Redesigning a nanobody against the sporulation protein YqfC

The starting design was a 126-residue nanobody that took up no well-defined position on its modeled target, the sporulation protein YqfC from Halobacillus. Nothing was measured in the laboratory; all structures and effects on binding were computed.

Target sequence: MSKWQNQLRNWVSQYFDLPADVMLDLPRITTIGSLHAYVENCTGLLHFSDQEVRIQYRRGELSIKGKDLRIKMMLKEELLLEGELQSIDFKELKEGGVE

Starting nanobody: QVQLVESGGGLVQAGDSLRLSCAASGRTFSDYYYGWFRQALGKEREFVAVIFSSGGGTYYTDSVKGRFTISRDNAKNTVYLQMNSLKPEDTAVYYCARSSSGRGIFPPYEDDYAYWGQGTQVTVSS

Predicted complex (target, then binder):
Amino acid sequence: MSKWQNQLRNWVSQYFDLPADVMLDLPRITTIGSLHAYVENCTGLLHFSDQEVRIQYRRGELSIKGKDLRIKMMLKEELLLEGELQSIDFKELKEGGVE
Amino acid sequence: QVQLVESGGGLVQAGDSLRLSCAASGRTFSDYYYGWFRQALGKEREFVAVIFSSGGGTYYTDSVKGRFTISRDNAKNTVYLQMNSLKPEDTAVYYCARSSSGRGIFPPYEDDYAYWGQGTQVTVSS
Repeated sequence: MSKWQNQLRNWVSQYFDLPADVMLDLPRITTIGSLHAYVENCTGLLHFSDQEVRIQYRRGELSIKGKDLRIKMMLKEELLLEGELQSIDFKELKEGGVE
Repeated sequence: QVQLVESGGGLVQAGDSLRLSCAASGRTFSDYYYGWFRQALGKEREFVAVIFSSGGGTYYTDSVKGRFTISRDNAKNTVYLQMNSLKPEDTAVYYCARSSSGRGIFPPYEDDYAYWGQGTQVTVSS
């Protein structure tokens, strides 16, 4: 993991003042404009194309849409997405009718 | 109960191309992600490439990016690794692996793969 990526994770955790348990249960996305998305607390990668990345988290699914999407870095439960980000959608509880 | 069989390895010269195949048995081939790993003599096995179950997205280690292409044919239950511009450094036994589930997010780590082939040797001479 790069030094920059560690710094971003630490800054986000401190700035938002959230308990660690809450953060581990929720997907967390930190963006730098529309160019980068740093995603934490993910449990799976359901779909990956240059136009859409769908990410599983404990309570649902996260969809990031855009153009020329690439995964720059992949770590345990974390990923850094690059490209032209256009939308970020959260969908809760897949079995509970979230679509 | 899943079997993975690699083929297509061999001896080639630097700059040549080679295509590896990985035939997978078992149910629901399209539900899983598949990766290629390699192990050079005297080194730890390292991640090469992965192809995801949905969307066709791929992820590569830096040393092969732009030269290698992973693909899959869900109709034939087969994963491919097209290796172009081969270098002597690419010499290794190449392994195909299938994820434990369709939901693995950490493809560079061997722990996420439950099934492994026996490997195929690729040797690149200068």

Residues are numbered sequentially along each chain, rather than by an antibody scheme. Every change was made in the nanobody, and each trial was compared with the parent sequence, the best design up to that point.

The first trial combined Ser54→Ala and Gly55→Lys in CDR2 with Phe106→Leu in CDR3. Predicted binding was worse than that of the parent sequence. Neither design had a reliable placement on the target, so contacts could not explain the difference, and the changes were dropped.

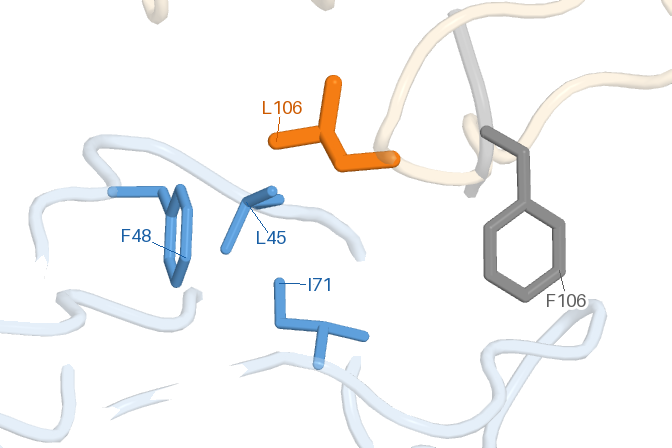
Phe106→Leu near target Leu45, Phe48 and Ile71, with the old binder overlaid on the new pose, the old side chain gray, the new one orange and target residues blue. In every panel, a dashed line is a polar contact in that particular model; the discussion ignores those that don't recur across predictions.

Gly56→Asp, in CDR2, likely favored complex formation by a wide margin. The nanobody now settled into a defined position, with the aspartate just brushing target His47 and Phe48. Such light contact hardly explained the gain; replacing a flexible glycine may have helped to organize the loop. This variant became the parent sequence.

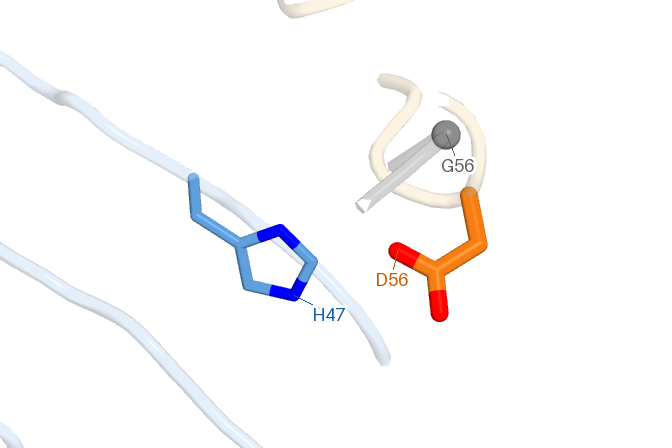
Gly56→Asp beside target His47, with the old binder overlaid on the new pose.

When Ile105→Gln was modeled in CDR3, the complex was greatly destabilized. Ile105 had formed a backbone-to-backbone hydrogen bond with target Leu45, whereas the variant had no dependable pose. Glutamine has the same backbone groups, so the effect was probably indirect: β-branched isoleucine favors an extended chain and may have kept those groups aligned. Isoleucine stayed.

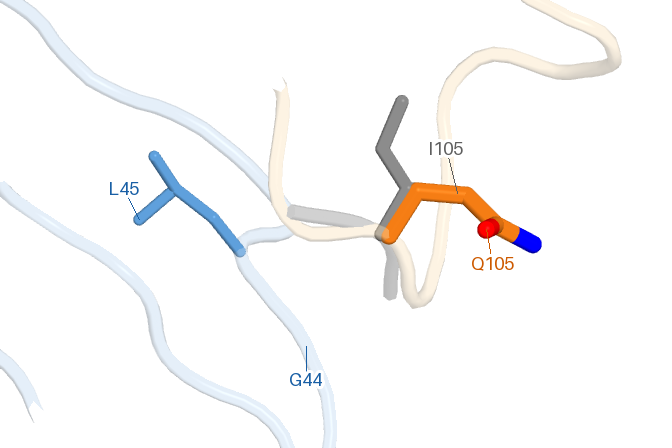
Ile105→Gln beside target Gly44 and Leu45.

With Phe106→Trp, computed binding was far worse than that of the parent sequence. The phenylalanine had packed against target Cys42, Thr43, Gly44, Met74, Lys76 and Glu77. Tryptophan exchanged Lys76 for Leu79 and hydrogen-bonded to the Thr43 backbone.

Elsewhere, binder Phe52 lost its packing on target Leu46 and His47, and the backbone bond to target Phe48 passed from binder Thr58 to Gly57. Binder Tyr59 and Tyr109 gained hydrogen bonds to the target backbone at Met74 and Lys76, respectively. The larger ring seemed to have shifted the whole interface in this sequence, and the variant was set aside.

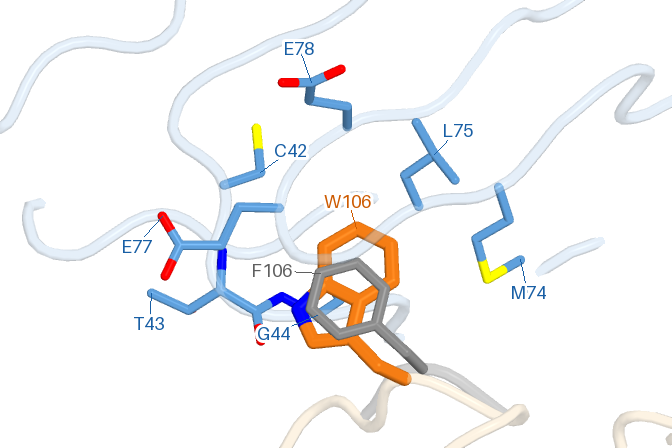
Phe106→Trp among target Cys42, Thr43, Gly44, Met74 and Glu77.

Together, Asp56→Gly, Gly57→Arg and Ile105→Phe likely disfavored complex formation strongly. Binder residues 56 and 57 had grazed target His47 and Phe48, and Ile105 had paired with Leu45, but the variant could not be placed reliably. Undoing the helpful aspartate was a plausible cause, although the trial did not separate it from the other changes. None was kept.

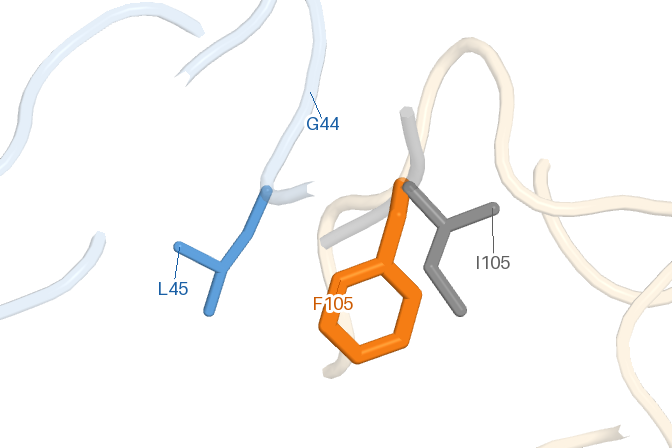
Ile105→Phe beside target Gly44 and Leu45.

Modeling Phe52→Leu and Asp56→Leu in CDR2 with Tyr109→Trp in CDR3 gave a much less stable complex. Phe52 had lain across target Leu45 through Phe48, Asp56 had sat lightly against that strand, and Tyr109 had packed on target Leu75 and Lys76. With both loops altered, no clear pose remained and no single cause could be assigned. The parent sequence stood.

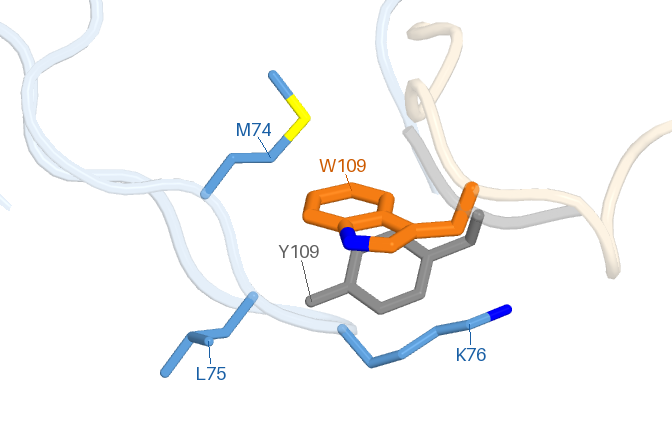
Tyr109→Trp near target Met74, Leu75 and Lys76, with the variant overlaid on the earlier pose.

Predicted binding after Gly102→Ala, in CDR3, was about on par with that of the parent sequence. Glycine had only skimmed target Leu46, and alanine made no lasting contact. The added methyl group apparently had room but nothing to pack against, and the change was not adopted.

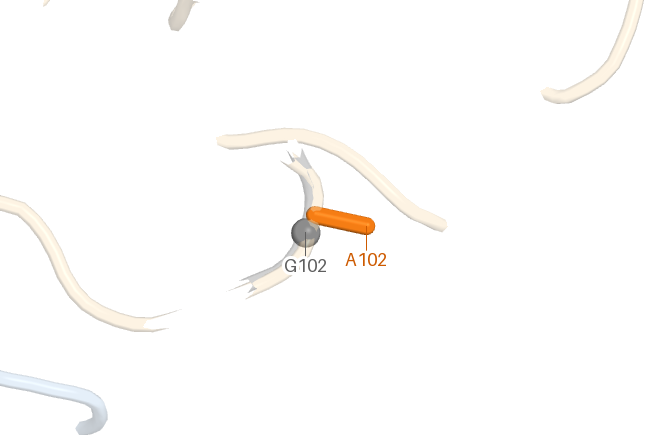
Gly102→Ala, with no target residue close enough to be drawn.

The combination of Tyr33→Phe in CDR1, Tyr59→Glu in CDR2 and Phe106→Asn likely weighed heavily against complex formation. Tyr33 had packed on target Leu46, Tyr59 on Phe48, Ile71 and Met74, and Phe106 between Thr43 and Met74. The variant lacked a settled position and was discarded. Replacing two aromatic rings with smaller polar groups probably left nonpolar target surface poorly covered.

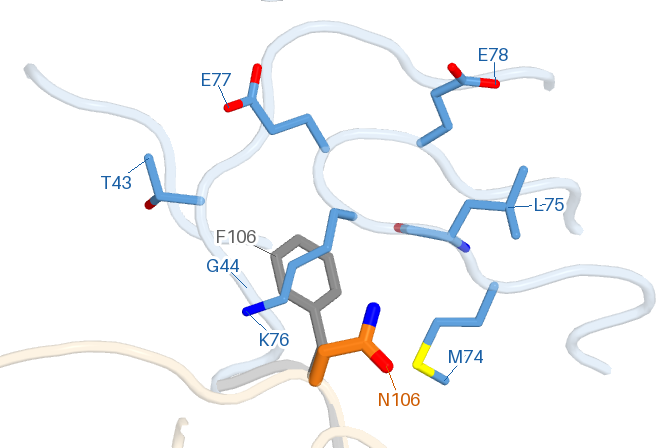
Phe106→Asn near target Thr43, Gly44, Met74 and Lys76, with the variant overlaid on the earlier pose.

When Phe52→Ile, Ile105→Thr and Phe106→Tyr were modeled together, the complex was severely destabilized. All three original residues had engaged the target between Cys42 and Phe48, and the variant had no trustworthy pose. Each replacement retained some feature of the original, whether nonpolar character, branching or a ring, yet the set was not tolerated and was dropped.

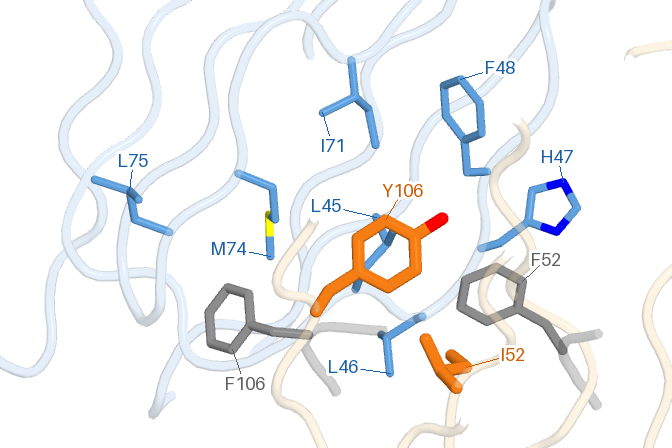
Phe106→Tyr and Phe52→Ile with target Leu45 through Phe48, Ile71, Met74 and Leu75.

With Phe52→Ile alone, expected binding was far poorer than that of the parent sequence. This change was enough to abolish the defined pose, so the preceding result said little about its two companions. A broad, flat ring could span target Leu45, Leu46, His47 and Phe48, which a shorter, branched side chain presumably could not. Phenylalanine was retained.

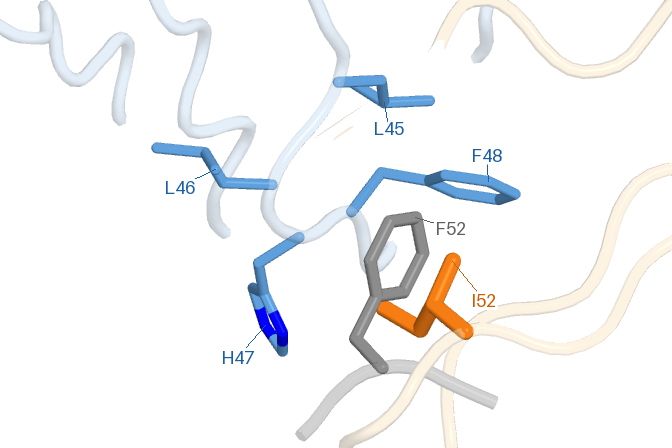
Phe52→Ile beside target Leu45, Leu46, His47 and Phe48.

Gly104→Ser, in CDR3, likely disfavored complex formation. Glycine had hydrogen-bonded through its backbone to target Gln56. Serine also bonded to Gln56 and packed against it, as well as against Gly44, Leu45 and Leu46. The added contacts did not account for the decline; the loop may have preferred a backbone shape most accessible to glycine. The change was rejected.

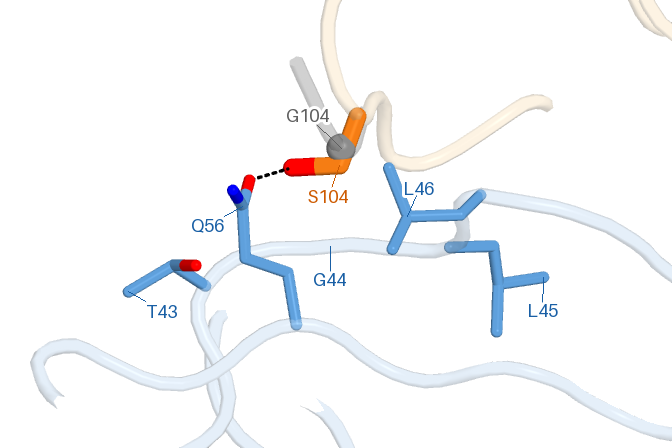
Gly104→Ser near target Gly44, Leu45, Leu46 and Gln56.

In the model of Phe106→Glu, the complex was sharply destabilized. The ring's packing between the target's Cys42–Gly44 segment and Met74, Lys76 and Glu77 gave way to an uncertain placement. A carboxylate is costly to bury and might also have been repelled by Glu77, so the site appeared to prefer a largely nonpolar occupant. The parent sequence was kept.

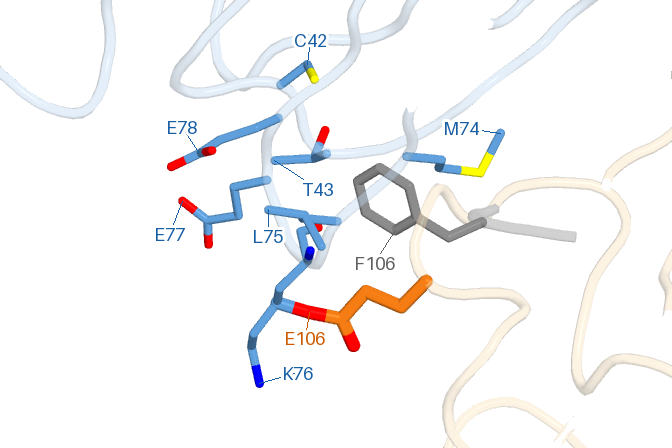
Phe106→Glu near target Cys42, Thr43, Met74, Lys76 and Glu77.

Computed binding after Phe52→Tyr, with Pro108→Arg and Tyr109→Arg in CDR3, fell far below that of the parent sequence. These residues had rested on the target's Leu45–Phe48 strand, on Met74, and on Leu75 and Lys76, respectively. No convincing pose survived, and the set was abandoned. Two positive charges near Lys76 may have been unwelcome, but their effect was not isolated from that of the tyrosine.

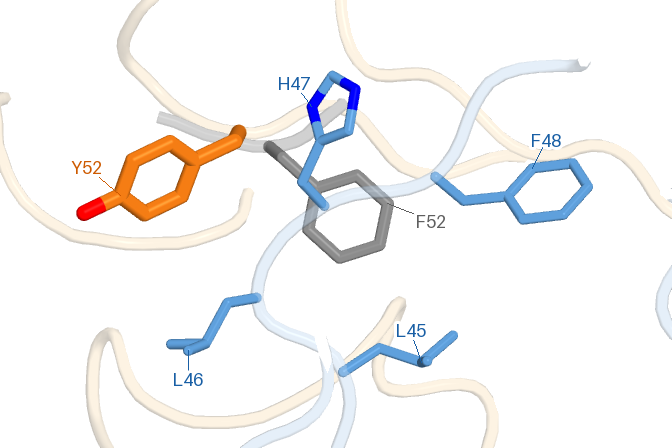
Phe52→Tyr near target Leu45 through Phe48, with the variant overlaid on the earlier pose.

Gly104→Glu, Ile105→Leu and Phe106→Tyr together likely made complex formation much less favorable. This stretch of CDR3 had supplied hydrogen bonds to target Gln56 and Leu45 and the ring against Met74, but the variant found no consistent position. Losing both glycine's freedom and isoleucine's β-branch may have reshaped the loop. All three changes were dropped.

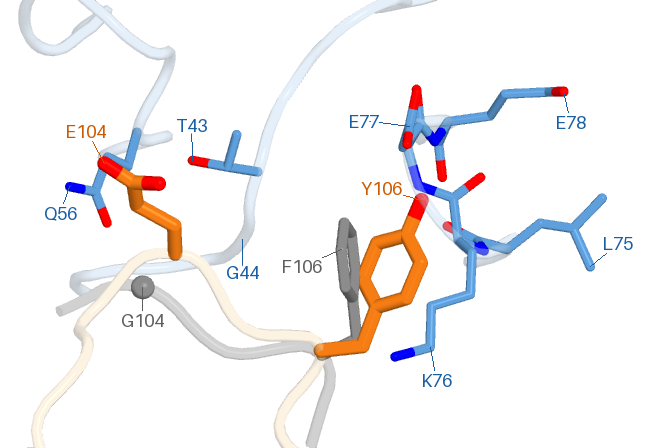
Phe106→Tyr and Gly104→Glu near target Thr43, Gly44, Gln56 and Lys76, with the variant overlaid on the earlier pose.

When Ser54→Asp in CDR2 was modeled with Arg103→Gly and Phe106→Trp in CDR3, the complex was stabilized. Binder Ser54 had hydrogen-bonded to target His47, whereas the aspartate only grazed His47 and target Arg54. Glycine at 103, like arginine, lightly touched target Leu45, Leu46 and Gln56. Tryptophan kept all the phenylalanine's partners, adding Leu79 and a hydrogen bond to the Thr43 backbone. Binder Asp111 gained a salt bridge with target Lys76, while binder Phe52 lost its packing on Phe48.

Since tryptophan alone had fared badly, its effect evidently depended on its companions. Perhaps the new glycine let the loop accommodate the larger ring, though no trial tested that separately. This variant became the parent sequence.

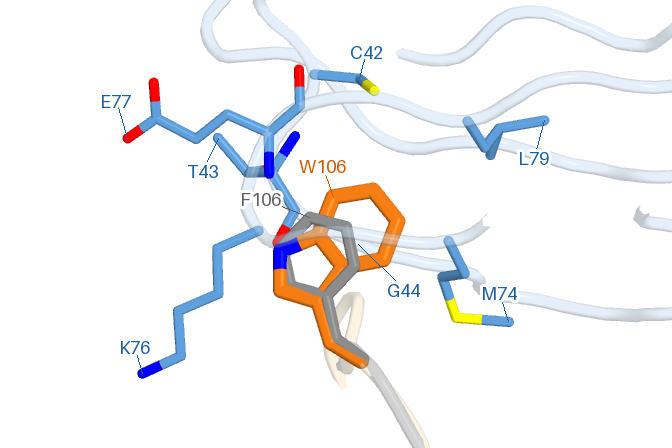
Phe106→Trp among target Cys42, Thr43, Gly44, Met74, Lys76, Glu77 and Leu79.

After Thr58→Val and Tyr59→Trp in CDR2 and Pro108→Ala in CDR3, predicted binding was much worse than that of the parent sequence. Valine lost threonine's backbone bond with target Phe48, and alanine lost proline's packing on Met74. Tryptophan met the same partners as tyrosine, Phe48, Ile71 and Met74, while binder Asp111 lost its salt bridge to Lys76. Both loops appeared to have loosened, and the changes were not carried forward.

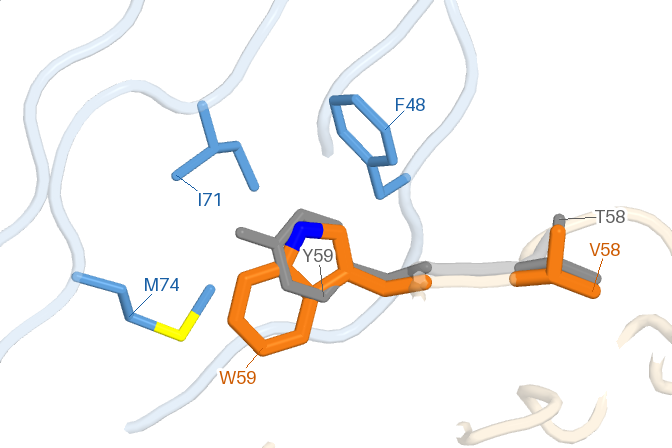
Tyr59→Trp and Thr58→Val beside target Phe48, Ile71 and Met74.

Asp31→Ser and Tyr33→Ser in CDR1, together with Asp112→Glu in CDR3, likely favored complex formation. Residue 31 made no persistent contact either way, and residue 33 gave up only a faint touch on target Leu45 and Leu46. Asp112 had had no regular partner, but glutamate, one methylene longer, formed a salt bridge with target Lys76. Binder Phe52 regained Phe48, and binder Asp54 and Asp56 packed on target His47. The salt bridge plausibly contributed, although the changes were not tested singly. All three were kept.

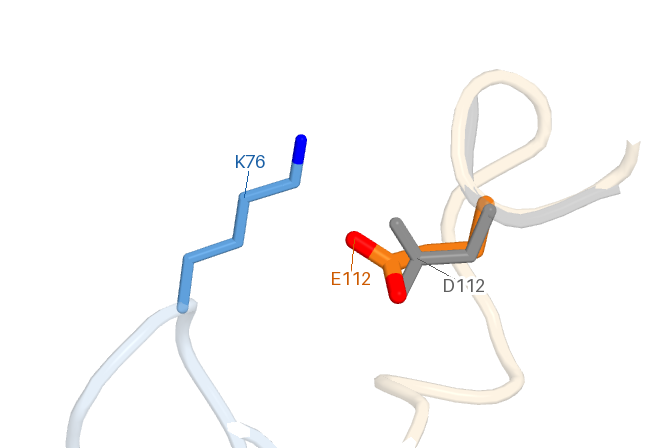
Asp112→Glu beside target Lys76.

This variant was the best design overall, with a well-defined modeled interface and far better predicted binding than the start. It carried Asp31→Ser, Tyr33→Ser, Ser54→Asp, Gly56→Asp, Arg103→Gly, Phe106→Trp and Asp112→Glu.

Final nanobody: QVQLVESGGGLVQAGDSLRLSCAASGRTFSSYSYGWFRQALGKEREFVAVIFSDGDGTYYTDSVKGRFTISRDNAKNTVYLQMNSLKPEDTAVYYCARSSSGGGIWPPYEDEYAYWGQGTQVTVSS

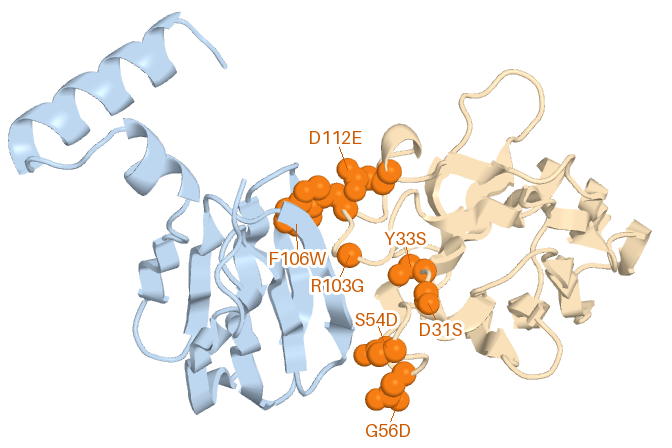
The whole final complex, with the target pale blue, the binder pale orange and side chains that differ from the start as orange spheres.

Along the target's Leu45–Phe48 strand, the predictions favored a phenylalanine at binder position 52 and backbone pairing from Ile105 and Thr58, with Gly104 bonding to target Gln56. They favored aspartate at binder position 56, against target His47. The best design also placed binder Asp54 in a hydrogen bond with His47 and a salt bridge with target Arg54.

Around target Met74, the models favored rings: binder Tyr59, Pro107, Pro108, Tyr109 and an aromatic residue at 106, where tryptophan succeeded only alongside Asp54 and Gly103. Acidic side chains at binder positions 111 and 112 complemented target Lys76. The predictions argued against isoleucine at binder position 52, a side chain at 104, glutamine at 105 and a negative charge at 106, and against assuming that extra contacts alone would improve a design.